Mutating an antibody Fv against a DUF1540 domain-containing protein

The target was a DUF1540 domain-containing protein from Eubacteriales: MPFLSCSAVKCIYNEDNYCRKGDILVEGNQAQEACETCCSSFREDEGGMTAKNSAGEPSGKIQVDCTACNCRYNENEKCQAGQIAIAGSSACQCRQTECSTFSKE

The starting Fv, numbered sequentially along each chain (H: heavy, L: light; target residues carry no prefix), was: VH: QVHLQQSGAELLRPGTSVKMSCKASGYDFSKYYIGWTKQRPGHGLEWIGDISAGFDEINYNEKFKGKATLTADKSSSTAYMQFSSLTSEDSAIYYCARGDSSASSHHRIAYWGQGTSVTVSS VL: DIILTQDELSNPVTSGESVSISCRSSKSLLFDSGKDRLNWFLQRPGQSPQLLIYLASNRYSGVSDRFSGSGSGTDFTLEISRVKAEDVGVYYCQQVLEDTITFGGGTKLEIK

Backbone model:
């Protein structure tokens, strides 16, 4: 399971750049660039709630499913990277996030 | 091969509505966004919104909320845009477009339909 | 909304010369990952827009190496070397940083 750093601070699951959800899905079928991926598990916290109030404990290591089959870390739609970063500090929607660790084979 | 075929030109009266189509082929329609762009002479290009049937997601430019309605039909691989309460300012060419990645509604938007010309005359 | 400003070219361009087209943004287009979310399109007369450049400097597949994008933050430039008749049209910059996508007003390229 990768170590996750997530800068999408508006996500309801984000706490101090960790994810409280425990698993995420990275979408990016046919992606050639990191900007063509996203964390589809992203949900905006419009009421200012923290991820603690809506999910479990924050974790550095999480399960990452990934449809970006062009990524060199993708094996059978699972991420095999040691670390991944989800970017999008101003994102209000999943499509404004990206897996910045994405690397084309 | 990805192809977007748009419906034909429309000549309409003010106060009516129009529904135009964008038929997709050469890919799995349900996995991608279709975006819509307005081009009026002297006003350049304006993004209207985008839709994904697979994600059940619709995004609108605030300027077009209440004016434009985006829908999609998976069985016919067709996206639709309806404009209501037409005025002369709605006279434009309308394009549908798709990006290269299933996760992108606005990155590398390389596949464009041929455009639908709408003319609103009194 | 992010406002993109493109200047007009003052004169038609002589075939074979180079031209620079500017695009200025009302706020930085730099994304967290260090890349600017700015695209360039060409629209030839009577045609649909054609993607030239994405992420400010990356040429789209099949686009001539005569096209080059540069700049960061708020100031961006599209350079076209050895201008040809086929380059005639309107050039648009586009930002895709925010949820509401916006375009510049366009810069018309004429040869003569």
């Amino acid at each position: 399971m990768p170590f996750l750093s997530c800068s999408a601070v508006k996500c309801i699951y984000n706490e101090d750049n960790y994810c409280r959800k425990g698993d995420i899905l990275v979408e990016g079928n046919q992606a050639q660039e990191a900007c063509e991926t996203c964390c589809s598990s992203f949900r905006e916290d419009e009421g200012g709630m923290t991820a603690k109030n809506s999910a479990g404990e924050p974790s550095g290591k999480i399960q990452v499913d990934c449809t970006a089959c062009n990524c060199r870390y993708n094996e059978n739609e699972k991420c095999q990277a040691g670390q991944i970063a989800i970017a999008g500090s101003s994102a209000c929607q999943c499509r404004q996030t990206e897996c910045s660790t994405f690397s084309k084979e | 091969q990805v192809h977007l075929q748009q419906s034909g030109a429309e000549l309409l009266r003010p106060g009516t509505s129009v529904k135009m189509s964008c038929k997709a082929s050469g890919y799995d329609f349900s996995k991608y966004y279709i975006g819509w762009t307005k081009q009026r002479p002297g006003h350049g290009l304006e993004w209207i919104g985008d839709i994904s049937a697979g994600f059940d997601e619709i995004n609108y430019n605030e300027k077009f909320k209440g004016k434009a309605t985006l829908t999609a039909d998976k069985s016919s691989s067709t996206a639709y845009m309806q404009f209501s309460s037409l005025t002369s300012e709605d006279s434009a060419i309308y394009y549908c477009a798709r990006g290269d990645s299933s996760a992108s509604s606005h990155h590398r938007i390389a596949y464009w339909g041929q455009g639908t010309s709408v003319t609103v005359s009194s | 909304d992010i406002i993109l400003t493109q200047d007009e070219l003052s004169n038609p361009v002589t075939s074979g010369e180079s031209v620079s087209i500017s695009c200025r943004s009302s706020k930085s287009l730099l994304f967290d990952s260090g890349k600017d979310r700015l695209n360039w399109f060409l629209q030839r007369p009577g045609q649909s827009p054609q993607l030239l450049i994405y992420l400010a400097s990356n040429r789209y597949s099949g686009v001539s190496d005569r096209f080059s994008g540069s700049g960061s933050g708020t100031d961006f430039t599209l350079e076209i070397s050895r201008v040809k008749a086929e380059d005639v049209g309107v050039y648009y910059c586009q930002q895709v940083l925010e949820d509401t996508i916006t375009f510049g007003g366009g810069t018309k390229l004429e040869i003569k």

All structures and effects below were computed, and none was confirmed by experiment.

The first design combined H:glycine 54 to tyrosine, H:glycine 99 to proline and L:asparagine 58 to lysine, and it was a better predicted binder. In CDR-H2, H:Tyr54 packed against and hydrogen-bonded to Glu27, where glycine had made no lasting contact. In CDR-L2, the longer, positive L:Lys58 formed a salt bridge with Glu33, which asparagine had only grazed. H:Pro99, like the glycine, stayed off the target. Elsewhere, H:Tyr32 gained a hydrogen bond to Gln30 and CDR-H3 lost some packing. Either acidic contact could have helped, and all three mutations entered the parent sequence.

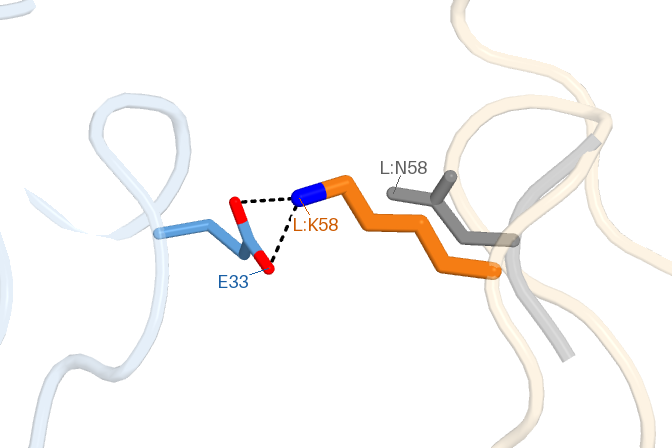
L:asparagine 58 to lysine beside Glu33, with the old side chain gray, the new one orange and target residues blue. Dashes in these pictures mark polar contacts in a single prediction; the description keeps to bonds found in a majority of the models.

With H:asparagine 59 to phenylalanine, L:aspartate 32 to asparagine and L:tyrosine 54 to arginine, the modelled interface deteriorated sharply. H:Asn59 had rested against Arg95, and the framework residue L:Tyr54 had packed on and hydrogen-bonded to Glu33. L:Asp32, in CDR-L1, had hydrogen-bonded to the Gly88 and Ser89 backbone and the Ser89 side chain. The Fv could no longer be placed reliably, so new contacts were unknown, and the parent sequence stayed.

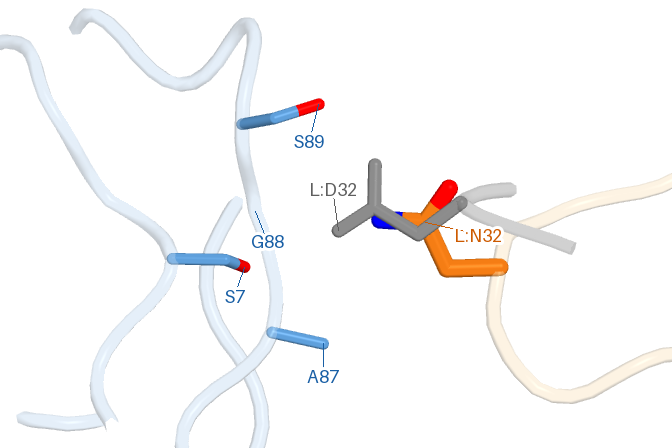
L:aspartate 32 to asparagine near Ser7, Ala87, Gly88 and Ser89.

Pairing H:tyrosine 32 to phenylalanine with L:phenylalanine 31 to isoleucine gave a poorer predicted binder. The first mutation removed the hydroxyl available to bond with Gln30. The second replaced a flat ring, which had lain against Ala87, Gly88 and Glu98, with a smaller branched side chain. Either loss might have mattered, but the binding mode was too uncertain to tell, and neither mutation was kept.

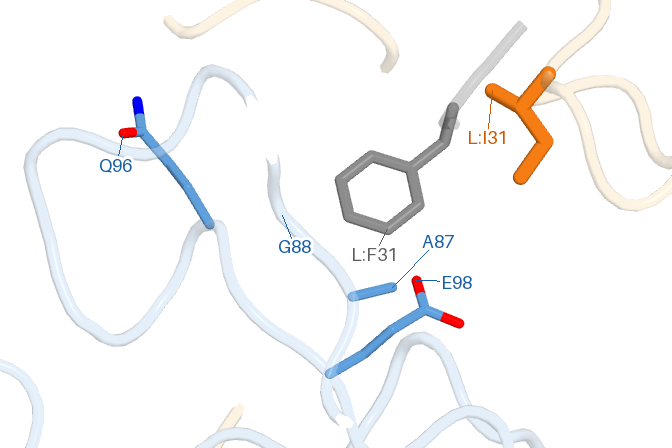
L:phenylalanine 31 to isoleucine near Ala87, Gly88, Gln96 and Glu98.

H:glutamate 57 to tryptophan together with L:aspartate 32 to isoleucine was expected to reduce affinity greatly. H:Glu57 had only brushed Arg95, though tryptophan removed a complementary charge and added bulk there. Isoleucine had no polar group to replace the aspartate's hydrogen bonds to the Gly88–Ser89 loop. No dependable structure emerged, and the design was dropped.

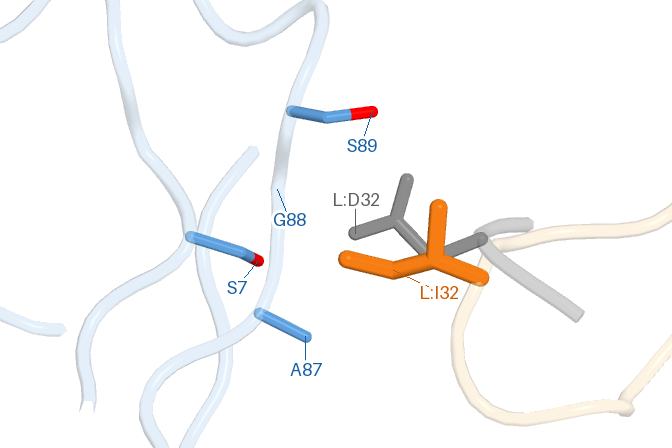
L:aspartate 32 to isoleucine, overlaid on the parent pose near Ser7, Ala87, Gly88 and Ser89.

For H:asparagine 59 to aspartate, H:serine 101 to histidine and L:aspartate 32 to glutamine, the predicted effect was strongly negative. H:Ser101, in CDR-H3, had bonded to the Asn29 backbone and packed on Glu36, a spot that perhaps lacked room for a ring. Glutamine was polar, but longer than aspartate and uncharged. An acid at H:59, next to Arg95, did not rescue the design, which had no clear pose and was discarded.

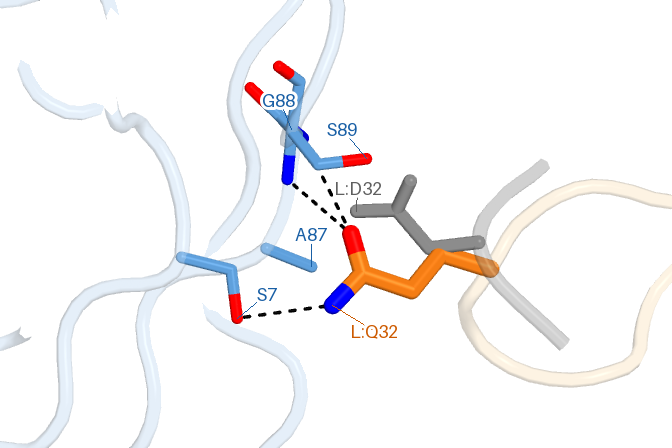
L:aspartate 32 to glutamine with Ser7, Ala87, Gly88 and Ser89.

The next design carried H:aspartate 100 to threonine, H:arginine 108 to proline and L:phenylalanine 31 to leucine, and was a much poorer predicted binder. H:Asp100 had scarcely reached Gln30, whereas H:Arg108 had packed along Gln32 and Glu36 and formed a salt bridge with the latter. Proline could not supply that charge and may also have distorted CDR-H3, while leucine gave up the ring against Ala87 and Gly88. The pose was unresolved, and the parent sequence stood.

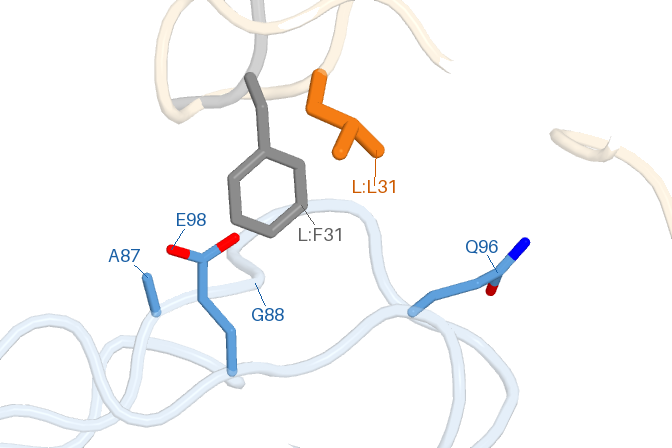
L:phenylalanine 31 to leucine beside Ala87, Gly88, Gln96 and Glu98.

H:arginine 108 to tyrosine, L:aspartate 32 to tyrosine and L:arginine 37 to tryptophan made the modelled interface deteriorate badly. Aromatics displaced the charges behind the H:Arg108–Glu36 and L:Arg37–Glu98 salt bridges, along with the aspartate holding the Gly88–Ser89 loop. Their extra surface presumably could not compensate, though the model gave no trustworthy contacts. None was retained.

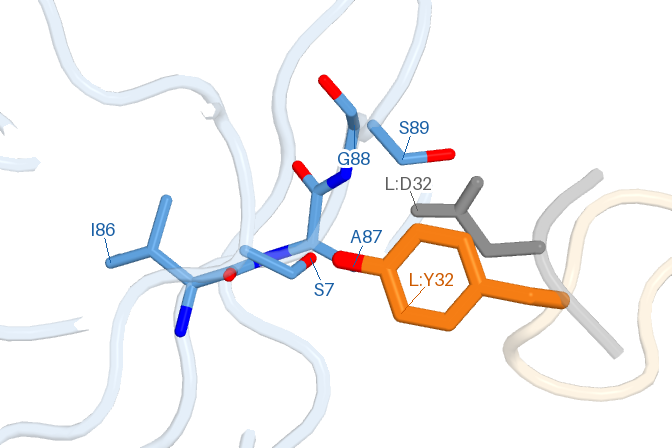
L:aspartate 32 to tyrosine, superimposed on the parent pose with Ser7 and Ile86 through Ser89.

A large drop in affinity was expected from H:serine 101 to asparagine plus L:aspartate 32 to leucine. Asparagine remained polar but needed more space than serine between Asn29 and Glu36, and leucine could not hydrogen-bond through its side chain. This design also lacked a reliable pose and was set aside. Polar and nonpolar replacements of L:Asp32 had now fared alike, suggesting that its short carboxylate suited the target's backbone amides, although it was never mutated alone.

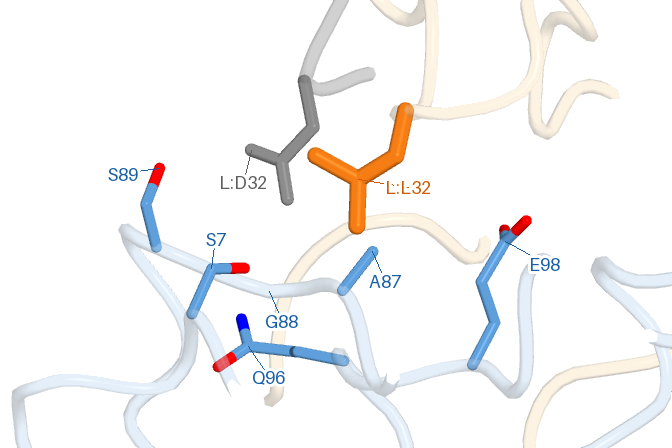
L:aspartate 32 to leucine among Ser7, Ala87, Gly88, Ser89, Gln96 and Glu98.

When H:histidine 107 to tyrosine, H:arginine 108 to glycine and L:aspartate 99 to tyrosine were combined, the predicted effect was heavily negative. H:His107 had packed on Cys35, and L:Asp99, in CDR-L3, had formed a salt bridge with Arg95. Losing that pair and the H:Arg108–Glu36 pair together was a plausible cause, but the complex was too uncertain to confirm it. The parent sequence was unchanged.

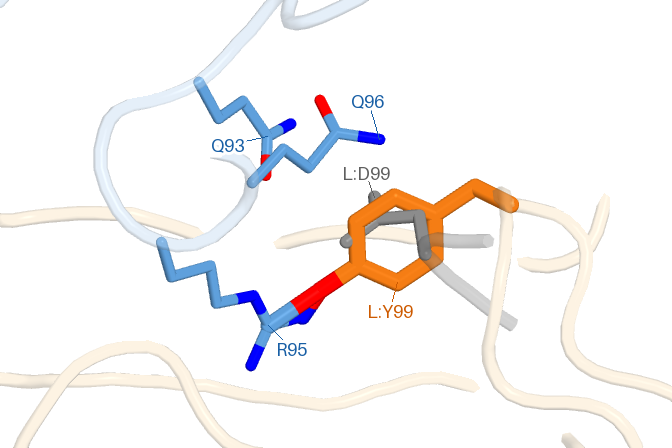
L:aspartate 99 to tyrosine near Gln93, Arg95 and Gln96.

H:isoleucine 109 to tyrosine with L:phenylalanine 31 to histidine produced a far poorer predicted binder. H:Ile109 had no regular target contact, so any effect there may have come through the shape of CDR-H3. Histidine kept a ring, but a smaller, more polar one that perhaps covered Ala87 and Gly88 less well. No convincing pose was found, and both were rejected.

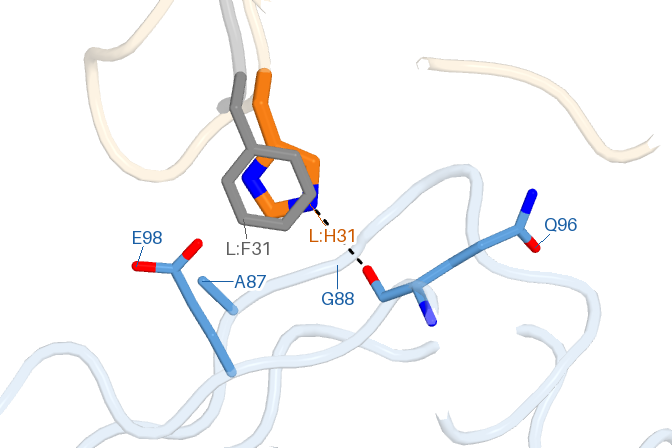
L:phenylalanine 31 to histidine alongside Ala87, Gly88, Gln96 and Glu98.

With H:serine 105 to proline and L:isoleucine 101 to tyrosine, the modelled interface improved. H:Pro105 packed against Arg95, to which serine had hydrogen-bonded, and may have stiffened CDR-H3. L:Tyr101 supplied a new hydrogen bond to that arginine, where isoleucine had made no steady contact. H:Arg108 also picked up the Gln30 backbone and H:His107 reached Glu36, while the H:Tyr32–Gln30, H:Ser101–Asn29 and L:Asp99–Arg95 interactions disappeared. The two contributions could not be separated, and both joined the parent sequence.

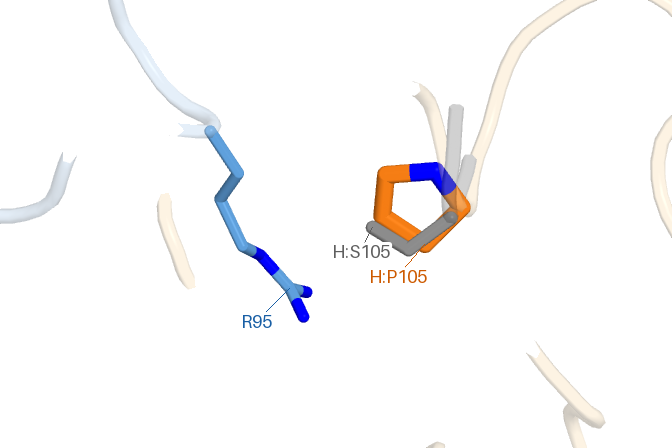
H:serine 105 to proline next to Arg95.

The combination of H:serine 104 to phenylalanine and L:leucine 55 to valine was expected to reduce affinity severely. The small serine had nestled against Glu36, where a phenyl ring might have been crowded. Valine may have been too short to reproduce the packing of L:Leu55 on Glu33 and Cys35. The resulting pose was unreliable, and neither was adopted.

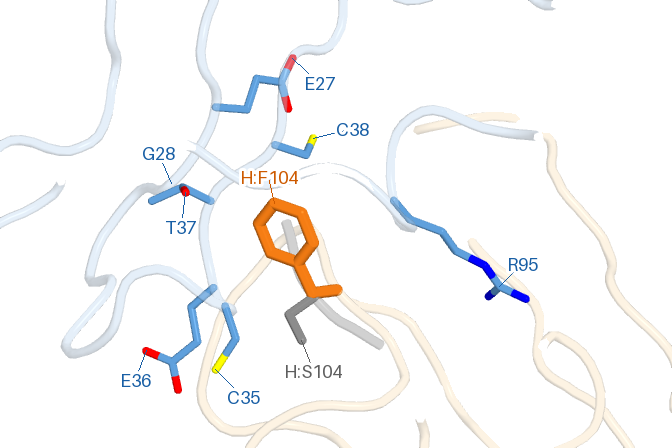
H:serine 104 to phenylalanine with Glu27, Gly28, Cys35 through Cys38, and Arg95.

H:serine 102 to proline, H:arginine 108 to tryptophan and L:tyrosine 101 to phenylalanine had a very negative predicted effect. H:Ser102 had hydrogen-bonded to the Asn29 backbone, partly through its own main chain, and proline offered neither a hydroxyl nor an amide hydrogen. Tryptophan removed the charge facing Glu36, and phenylalanine removed the hydroxyl facing Arg95. Any of these could explain the failure to settle into a pose, and the design was abandoned.

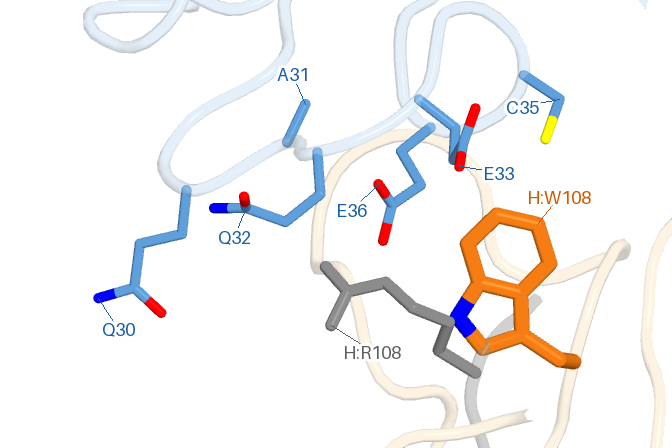
H:arginine 108 to tryptophan near Gln30 through Glu33, Cys35 and Glu36.

After H:phenylalanine 55 to arginine and L:leucine 55 to phenylalanine, the modelled interface deteriorated steeply. H:Phe55 had packed on Glu27, so arginine offered a possible charge pair at the cost of a flat surface, but no credible pose resulted. Both a smaller and a larger residue at L:55 had now appeared in much poorer designs, hinting that leucine fitted Glu33 and Cys35 closely. The parent sequence remained.

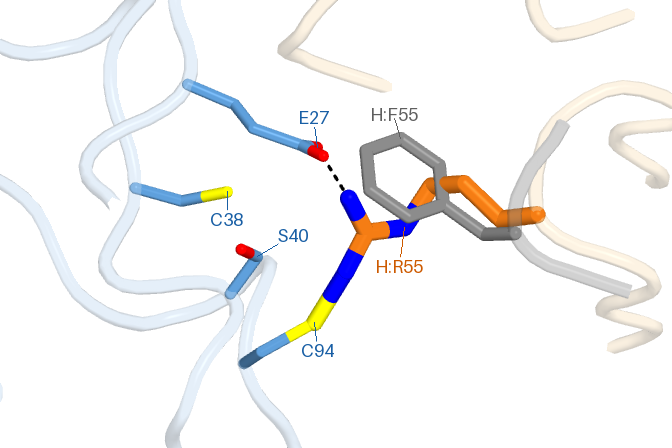
H:phenylalanine 55 to arginine near Glu27, Cys38, Ser40 and Cys94.

H:alanine 53 to leucine alongside L:aspartate 99 to glutamate was expected to enhance affinity. The aspartate had been hydrogen-bonding to Gln96, whereas glutamate, one methylene longer, restored a salt bridge with Arg95. That extra reach was a likely explanation, though H:Leu53, which like alanine made no persistent contact, could have helped by supporting CDR-H2. Both were carried forward.

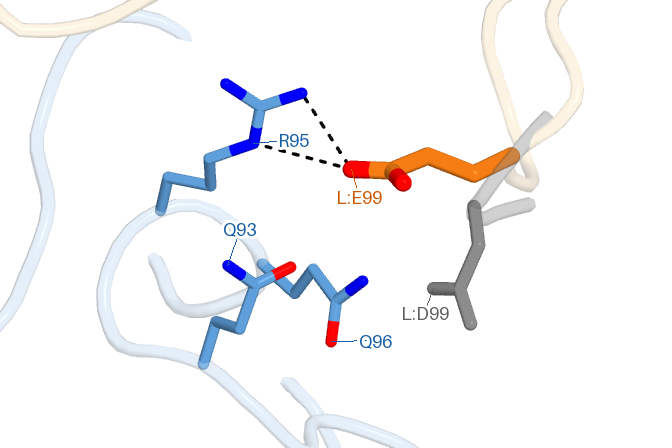
L:aspartate 99 to glutamate with Gln93, Arg95 and Gln96.

For H:alanine 103 to valine, H:serine 104 to glycine and L:threonine 100 to proline, the predicted effect was roughly neutral. Valine extended alanine's packing on Glu27 to Gly28, Glu36, Thr37 and Cys38. However, glycine gave up serine's contact with Glu36 and only skimmed Cys35, and the H:Pro105–Arg95 and L:Asp32–Gly88 packing was lost. Neither residue at L:100 engaged the target. Gains and losses may have cancelled, and the parent sequence was kept.

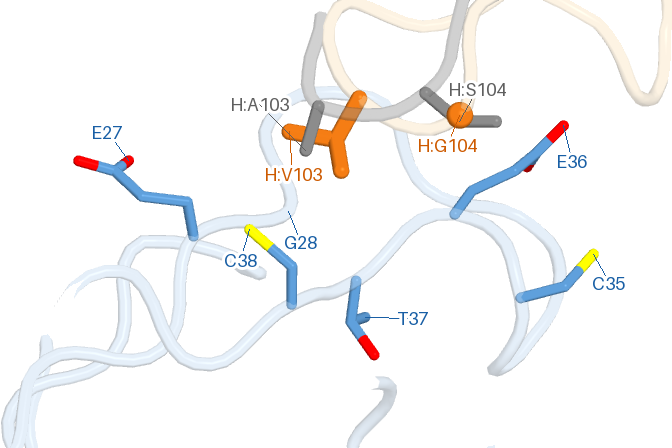
H:alanine 103 to valine and H:serine 104 to glycine near Glu27, Gly28 and Cys35 through Cys38.

The best design therefore carried H:Leu53, H:Tyr54, H:Pro99, H:Pro105, L:Lys58, L:Glu99 and L:Tyr101. It was a far better predicted binder than the starting Fv, with a moderately confident interface: VH: QVHLQQSGAELLRPGTSVKMSCKASGYDFSKYYIGWTKQRPGHGLEWIGDISLYFDEINYNEKFKGKATLTADKSSSTAYMQFSSLTSEDSAIYYCARPDSSASPHHRIAYWGQGTSVTVSS VL: DIILTQDELSNPVTSGESVSISCRSSKSLLFDSGKDRLNWFLQRPGQSPQLLIYLASKRYSGVSDRFSGSGSGTDFTLEISRVKAEDVGVYYCQQVLEETYTFGGGTKLEIK

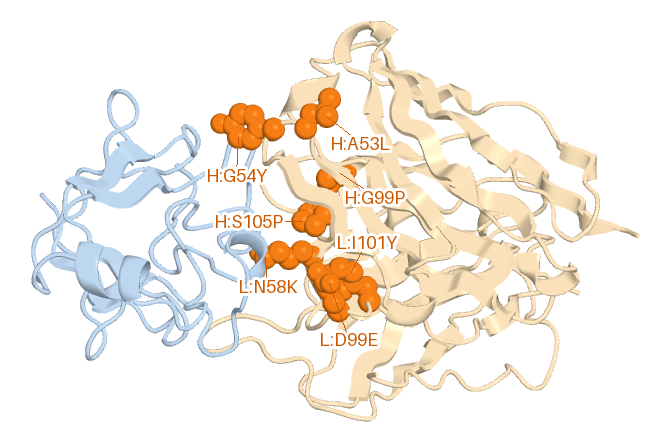
The whole final complex, with the target pale blue, the binder pale orange and mutated side chains as orange spheres.

Overall, the predictions favored matching the target's charges. The helical Arg95 was met by acids at H:Asp50, H:Glu57 and L:Glu99, with packing from H:Asn59 and H:Pro105; the L:Tyr101 hydrogen bond did not persist in the best model. The loop glutamates took basic partners: L:Lys35 and L:Lys58 for Glu33, H:Arg108 for Glu36 and L:Arg37 for Glu98. Glu27 instead accommodated the aromatics H:Tyr54 and H:Phe55. The Ala87–Ser89 loop appeared to prefer phenylalanine at L:31 and aspartate at L:32, while the stretch from Asn29 to Glu36 suited serines at H:101, H:102 and H:104 and leucine at L:55.

The predictions disfavored designs that replaced L:Phe31, L:Asp32, L:Leu55 or H:Arg108, enlarged H:Ser101 or H:Ser104, or traded salt bridges for aromatic bulk. Because every mutation was tested in combination, these preferences remained inferences about individual positions.